# Nanobody variants against human proteasome assembly chaperone 3

The target is human proteasome assembly chaperone 3.

Target sequence: MEDTPLVISKQKTEVVCGVPTQVVCTAFSSHILVVVTQFGKMGTLVSLEPSSVASDVSKPVLTTKVLLGQDEPLIHVFAKNLVAFVSQEAGNRAVLLAVAVKDKSMEGLKALREVIRVCQVW

Starting nanobody sequence: EVQLLESGGGEVQPGGSLRLSCAASGFTLGLAFMSWYRQAPGKQREWVSTIVFGVLKEYAESVKGRFTISRDNAKNTLYLQMSSLRAEDTAVYYCAKMKRVPVDDLILRMVPDYWGQGTLVTVKP

Predicted complex (target, then binder):
Amino acid sequence: MEDTPLVISKQKTEVVCGVPTQVVCTAFSSHILVVVTQFGKMGTLVSLEPSSVASDVSKPVLTTKVLLGQDEPLIHVFAKNLVAFVSQEAGNRAVLLAVAVKDKSMEGLKALREVIRVCQVW
Amino acid sequence: EVQLLESGGGEVQPGGSLRLSCAASGFTLGLAFMSWYRQAPGKQREWVSTIVFGVLKEYAESVKGRFTISRDNAKNTLYLQMSSLRAEDTAVYYCAKMKRVPVDDLILRMVPDYWGQGTLVTVKP
């Protein structure tokens, strides 16, 4: 057990709303890293952390922070809609999302979630 | 040209502390997956810690709670703060720039791409 913990990434490229889009997911012990890029750009880095309050430890609320990039309300909503299911399915692990997507429509969001599911590492 | 240069090693008493540095050139360290490894005499090189984007930090179980990985983007430098040192922490410590390599059309594996020369840490008995 002296090697790096086996850090495996899954990746998939799909055309989403006419734009080639790459998704890469990587599982770490405490986090899932999700990268969604268009045109080779990293975009906005968003941290999604489950928070537990004493009165409701079974239903943690996701708290979002923009760590890099423009911090505006739309990115927080988009990030939650895009990867909240990842945190939930991964046993409430935090998610670190790097996202560079212009089209934040519902059609795009749904398609992106499907690509993320192809890249499931949780 | 990618270069990694470790420093800060030395002798220390059990329970002591050291901070290792890894100066990087030829790439932007803060955008790379960066790791520390170590190799004790007669043993294989083993993973110690990884930092991604300055925020995701992972540690081997043997060092969790005692070691802290960090970076300074302005100095393009990676750090390993070691505390509560034990005799079994004696090793040559290496920093590494990681890369992703395909296993197949879907799966990528993270492996070391470039290594520094190493810096020796000796924890006296």

All structures and effects on binding reported here come from computation, not experiment.

Variant 1. Glu58 to Asp, in the binder's CDR2, gives predicted parity with the starting sequence, which remains the working design. Both side chains rest against target Phe28 and hydrogen-bond to Ser29. Asp gives up a bond to target Ser30 but adds one to the Ser29 backbone, apparently an even exchange.

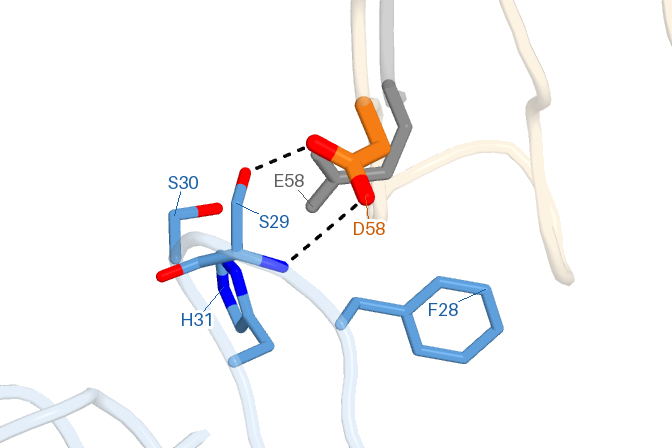
Glu58 to Asp, with the old side chain gray, the new one orange, and target Phe28, Ser29, Ser30 and His31 blue. These views use one predicted model apiece and draw its polar contacts as dashes; the text goes by what most predictions agree on, which may be fewer bonds.

Variant 2. If Gly30 to Ser is made in CDR1, binding is likely to be comparable. Neither residue keeps a stable contact with the target. Binder Tyr37 and Arg109 pick up contacts at the target's N-terminus without evident benefit, and the edit is set aside.

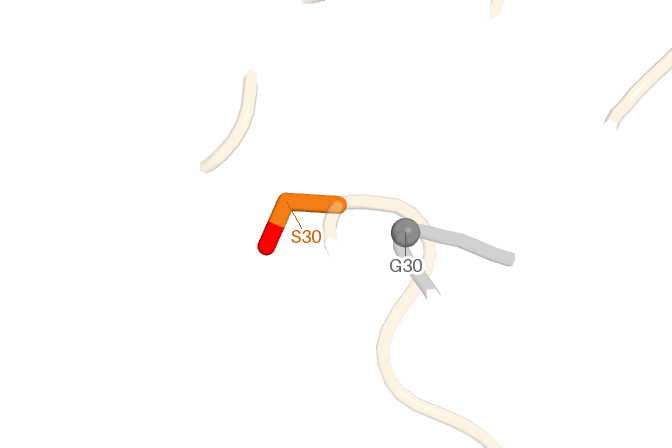
Gly30 to Ser, with no target residue near enough to show.

Variant 3. Arg109 to Trp, in CDR3, is predicted to preserve affinity. Arg only grazes target Val7, whereas Trp lies against Pro5. Binder Ile107 meanwhile loses contact with target Lys10, which may offset the addition. The working design stands.

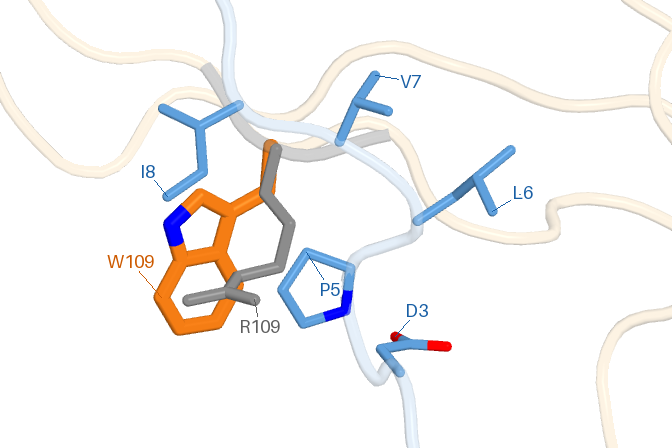
Arg109 to Trp beside target Pro5, Leu6 and Val7.

Variant 4. Gly30 to Ser, Leu56 to Ala and Ile107 to Asn are together expected to come out ahead of the working design. In CDR2, the smaller Ala56 still meets target Phe28 and His31. In CDR3, Asn107 gives up isoleucine's packing against target Ile8 and Lys10. The gain may arise elsewhere, since binder Phe33 now reaches target Phe28 and framework Tyr37 hydrogen-bonds to the backbone of target Asp3. All three edits are carried forward.

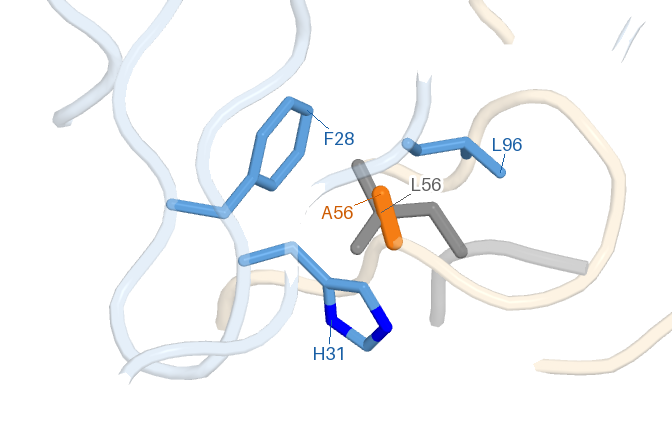
Leu56 to Ala beside target Phe28, His31 and Leu96.

Variant 5. With Val52 to Ala, Val55 to Tyr and Glu58 to Asp, all in CDR2, the modelled grip on the target loosens. Binder positions 52 and 58 keep their partners, while Tyr55 trades target Leu96 for Leu45 and Leu67. Binder Phe53 loses target Leu45, and binder Asp105 loses its backbone bond to target Gln11. No single edit can be blamed, and none is kept.

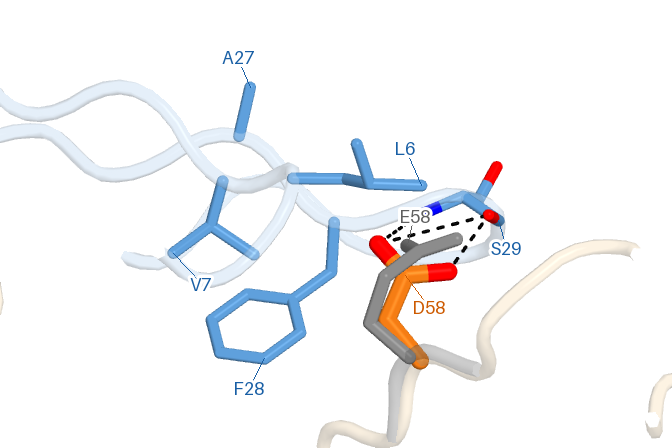
Glu58 to Asp near target Val7, Phe28 and Ser29.

Variant 6. Following Glu58 to Ile, Leu106 to Thr and Leu108 to Gln, the target is predicted to be bound far worse. Ile58 meets target Phe28, His31 and Leu96, but its nonpolar side chain cannot replace the hydrogen bonds to Ser29. The two CDR3 positions retain their backbone bonds, so the missing acid is a plausible cause. The binder also shifts, parting its Tyr37 from target Asp3. The edits are dropped.

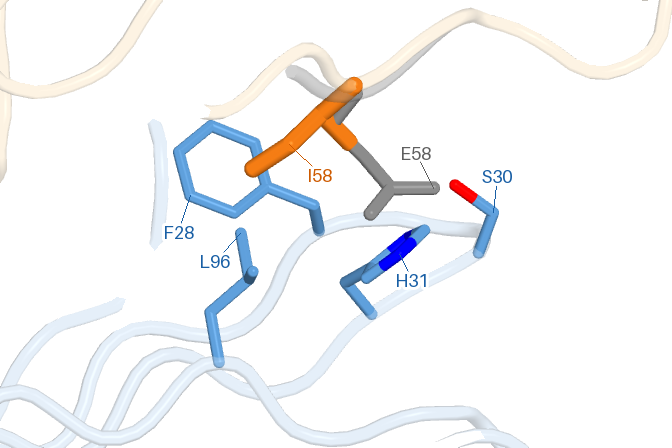
Glu58 to Ile near target Phe28, His31 and Leu96, with the old binder overlaid on the new pose.

Variant 7. For Val52 to Phe, Phe53 to Leu and Ala56 to Leu, the computed result is parity with the working design. Phe52 moves from target Phe28 to Leu33. Leu53 keeps target Leu45 but releases Leu33 and Leu96, both of which binder Leu56 now reaches. CDR2 seems to cover much the same hydrophobic surface by other means, and the working design is unchanged.

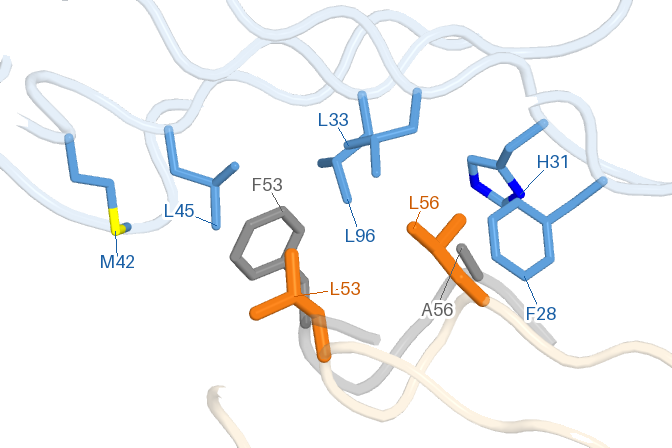
Ala56 to Leu and Phe53 to Leu among target Phe28, His31, Leu33, Leu45 and Leu96.

Variant 8. If Glu58 to Asn, Arg100 to Val and Leu106 to Ser are made, binding is likely to be far poorer. Beforehand, Glu58 bonds to target Ser29, Arg100 brushes target Val24, and Leu106 lies against target Lys10. The variant cannot be placed reliably on the target, so its contacts offer no explanation. It is discarded.

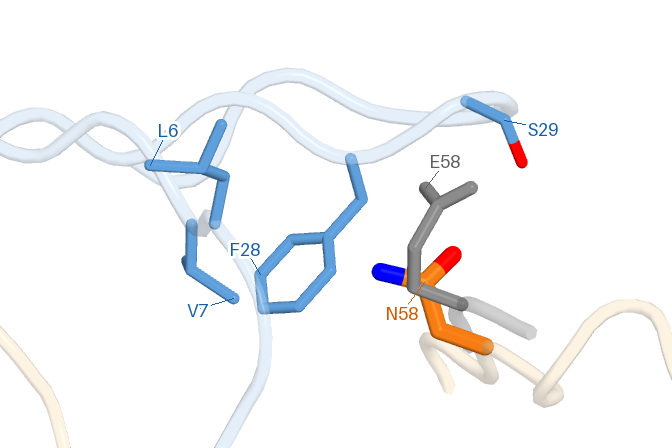
Glu58 to Asn, shown with target Val7, Phe28 and Ser29.

Variant 9. Lys57 to Leu, Asn107 to Ala and Leu108 to Gln are predicted to reduce affinity sharply. Position 57 has little contact to lose, and Ala107 gains target Ile8. Gln108, however, loses leucine's backbone bond to target Ser9 and its packing against Gln11, and the binder changes position. Weaker pairing between CDR3 and this target strand is a likely reason. The edits are not retained.

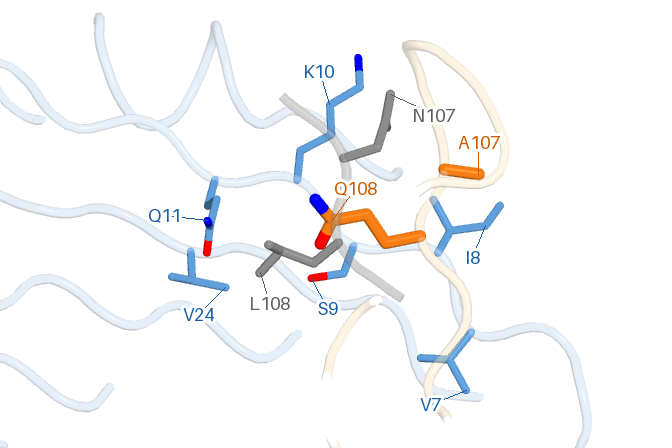
Leu108 to Gln and Asn107 to Ala along target Ile8, Ser9, Lys10 and Gln11.

Variant 10. Leu31 to Phe, Val55 to Tyr and Arg100 to Leu are expected to finish ahead of the working design. In CDR1, Leu31 reaches only target Met42, whereas Phe also reaches Leu45, Leu68 and Ala98. Tyr55 adds target Leu67 to Leu96, and Leu100, like Arg, makes only glancing contact. The larger rings probably cover this hydrophobic patch more fully, though their contributions are not isolated. All three edits join the working design.

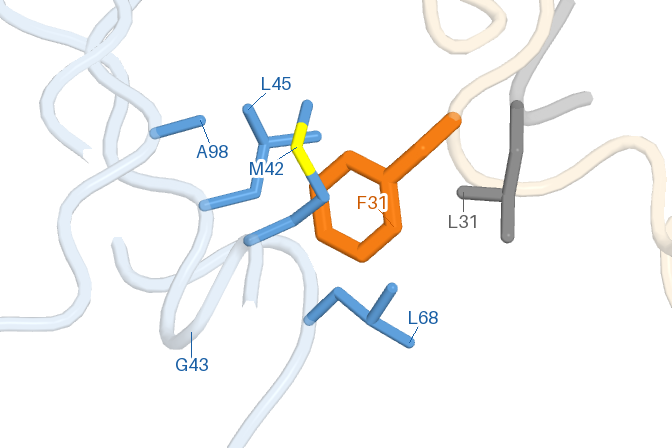
Leu31 to Phe beside target Met42, Leu45, Leu68 and Ala98.

Variant 11. With Glu58 to Asp in this new background, the modelled grip tightens slightly. Asp keeps the packing against target Phe28 and Ser29 and the hydrogen bonds to the latter, while binder Phe31 loses target Ala98. These contacts do not explain the small gain. The edit is carried forward.

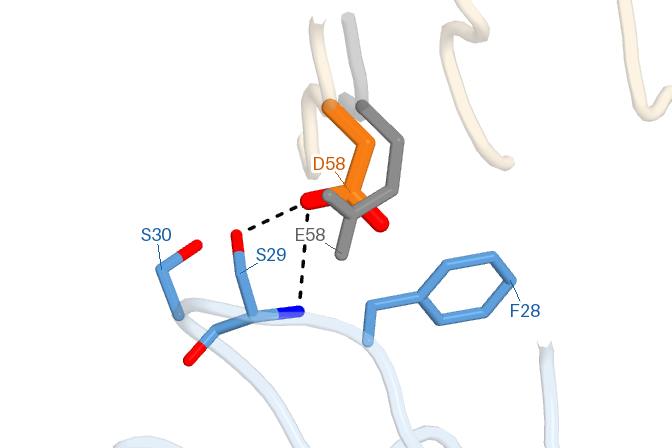
Glu58 to Asp beside target Phe28, Ser29 and Ser30.

Variant 12. After Leu106 to Arg, Leu108 to Glu and Arg109 to Thr, predicted binding is far worse. Arg106 loses the backbone bond to target Gln11 and brings a positive charge close to target Lys10. The backbone bond at binder position 108 moves from target Ser9 to Val7, and Thr109 merely skims the target's N-terminal segment. Charge repulsion and slipped strand pairing may both contribute. The variant is dropped.

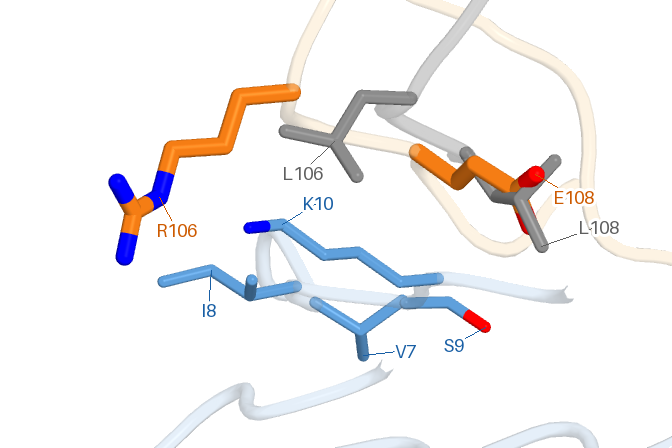
Leu108 to Glu and Leu106 to Arg along target Val7 to Lys10, with the old binder overlaid on the new pose.

Variant 13. For Phe31 to Gly, Ala56 to Leu and Met110 to Leu, the computed result is a loss in binding. Gly31 gives up target Leu45 and Leu68 and hardly reaches Met42. Leu56 adds target Phe28 and Leu96, while Leu110 exchanges target Pro5 and Phe28 for Val7. The additions apparently cannot make up for the lost packing, and the working design stands.

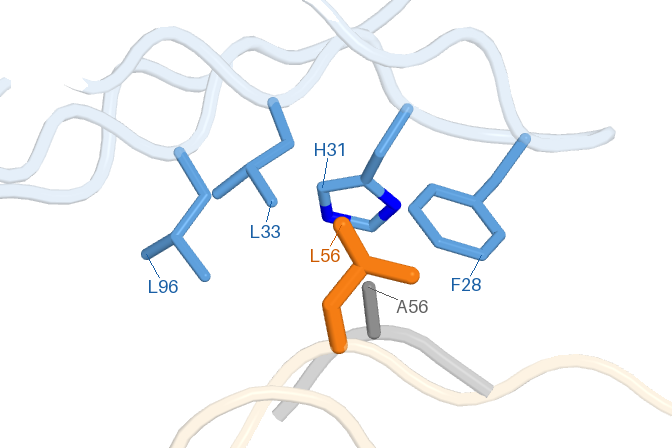
Ala56 to Leu among target Phe28, His31, Leu33 and Leu96.

Variant 14. If Ala56 to Tyr, Asp58 to Thr and Leu106 to Asp are made, binding is likely to be poorer. Tyr56 gains target Phe28, but Thr58 loses both that residue and the bonds to target Ser29. Asp106 keeps its backbone bond to target Gln11 yet leaves Lys10, despite their opposite charges. Either loss could account for the result, and the edits are set aside.

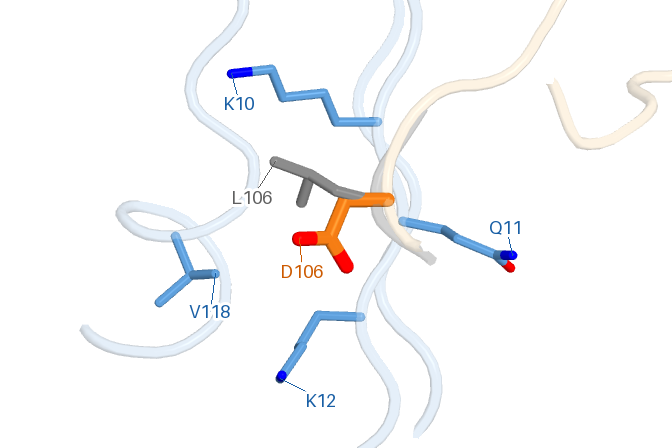
Leu106 to Asp near target Lys10, Gln11, Lys12 and Val118.

Variant 15. Val52 to Phe, Tyr55 to Ile and Pro112 to Ala are predicted to reduce affinity. Phe52 adds target Leu96, Ile55 moves from target Leu45 and Leu67 to His31 and Leu96, and Ala112 loses only a faint contact. Binder Phe53 leaves target Leu33, Val35 and Met42 for Leu67 and Leu68, suggesting that its altered neighbours displace it from a better position. None of the edits is kept.

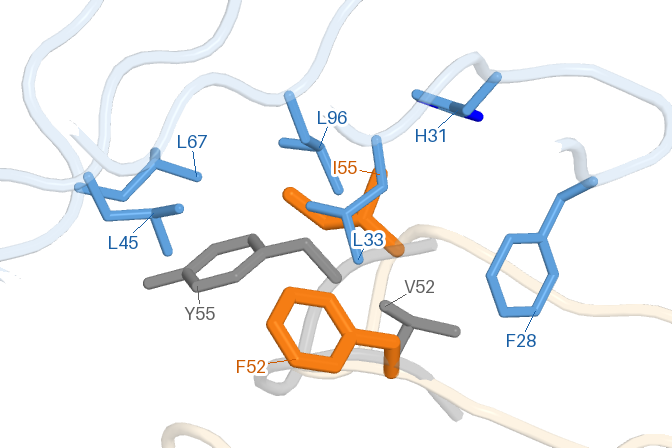
Tyr55 to Ile and Val52 to Phe among target Phe28, His31, Leu33, Leu67 and Leu96.

Variant 16. Phe31 to Gly, Phe53 to Leu and Pro112 to Ala are expected to fall behind the working design. Neither Gly31 nor Ala112 holds a lasting contact. Leu53 keeps target Leu33 and gains Leu96 but loses Val35, Met42 and Leu45. Removing both rings probably leaves too much of the hydrophobic patch uncovered, and the variant is discarded.

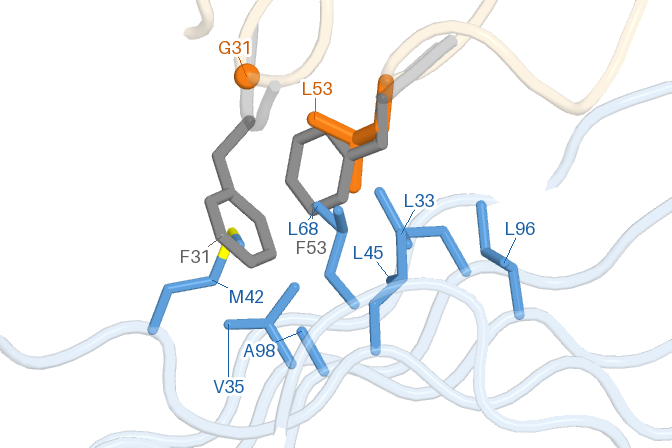
Phe53 to Leu and Phe31 to Gly near target Leu33, Val35, Met42, Leu45 and Leu68.

Variant 17. With Val52 to Phe, Phe53 to Trp and Leu106 to Tyr, the modelled grip loosens greatly. Phe52 trades target Phe28 for Leu96, and Trp53 leaves target Leu33, Val35 and Met42 for Leu67 and Leu68. Tyr106 keeps its backbone bond but turns from target Lys10 to Lys12 and Val118. The larger side chains may not fit where their predecessors sit. The working design is retained.

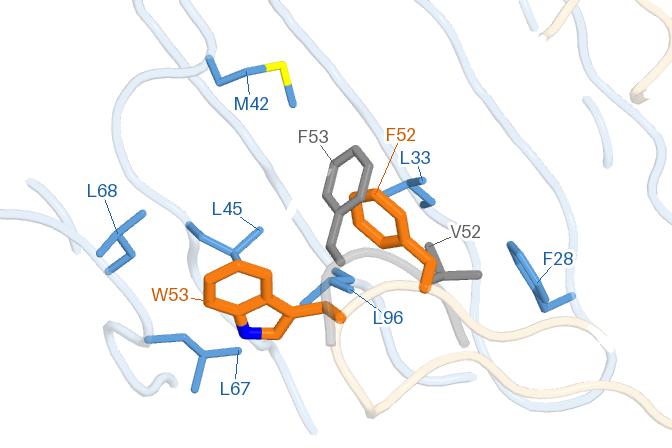
Phe53 to Trp and Val52 to Phe among target Phe28, Leu33, Leu45, Leu67 and Leu68.

The best design overall is variant 11, which is predicted to bind far better than the start. It carries Gly30 to Ser, Leu31 to Phe, Val55 to Tyr, Leu56 to Ala, Glu58 to Asp, Arg100 to Leu and Ile107 to Asn.

Final sequence: EVQLLESGGGEVQPGGSLRLSCAASGFTLSFAFMSWYRQAPGKQREWVSTIVFGYAKDYAESVKGRFTISRDNAKNTLYLQMSSLRAEDTAVYYCAKMKLVPVDDLNLRMVPDYWGQGTLVTVKP

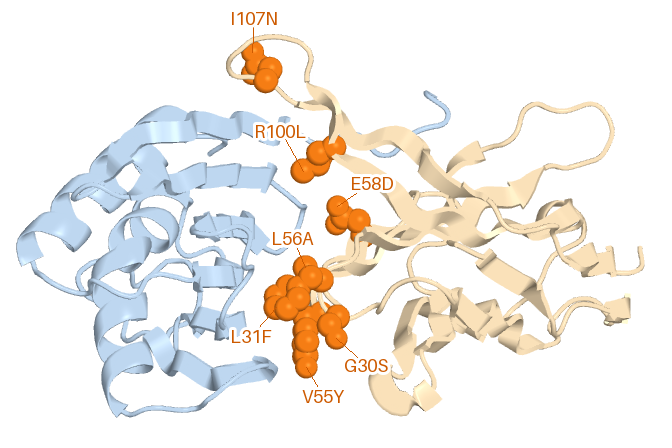
The final complex, with the target pale blue, the binder pale orange, and side chains that differ from the start as orange spheres.

The predictions favor aromatic coverage of the target's hydrophobic patch at Leu33, Val35, Met42, Leu45, Leu67 and Leu68, supplied by binder Phe31, Phe53 and Tyr55. Beside these, binder Phe33 and Val52 cover target Phe28 and Leu33, and Ala suffices at binder position 56. Binder position 58 does best with an acid that hydrogen-bonds to target Ser29, with Asp level with or slightly ahead of Glu. In CDR3, the favored arrangement pairs the backbones of Leu106 and Leu108 with target Gln11 and Ser9 while their nonpolar side chains lie along that strand.

The changes to avoid are inferred from combined edits. Every variant that puts Gly at binder position 31, removes the acid at 58, or replaces Leu106 or Leu108 with a more polar or charged residue is predicted to bind worse. So are the CDR2 combinations that move the ring at binder position 53 away from target Leu33, Val35 and Met42.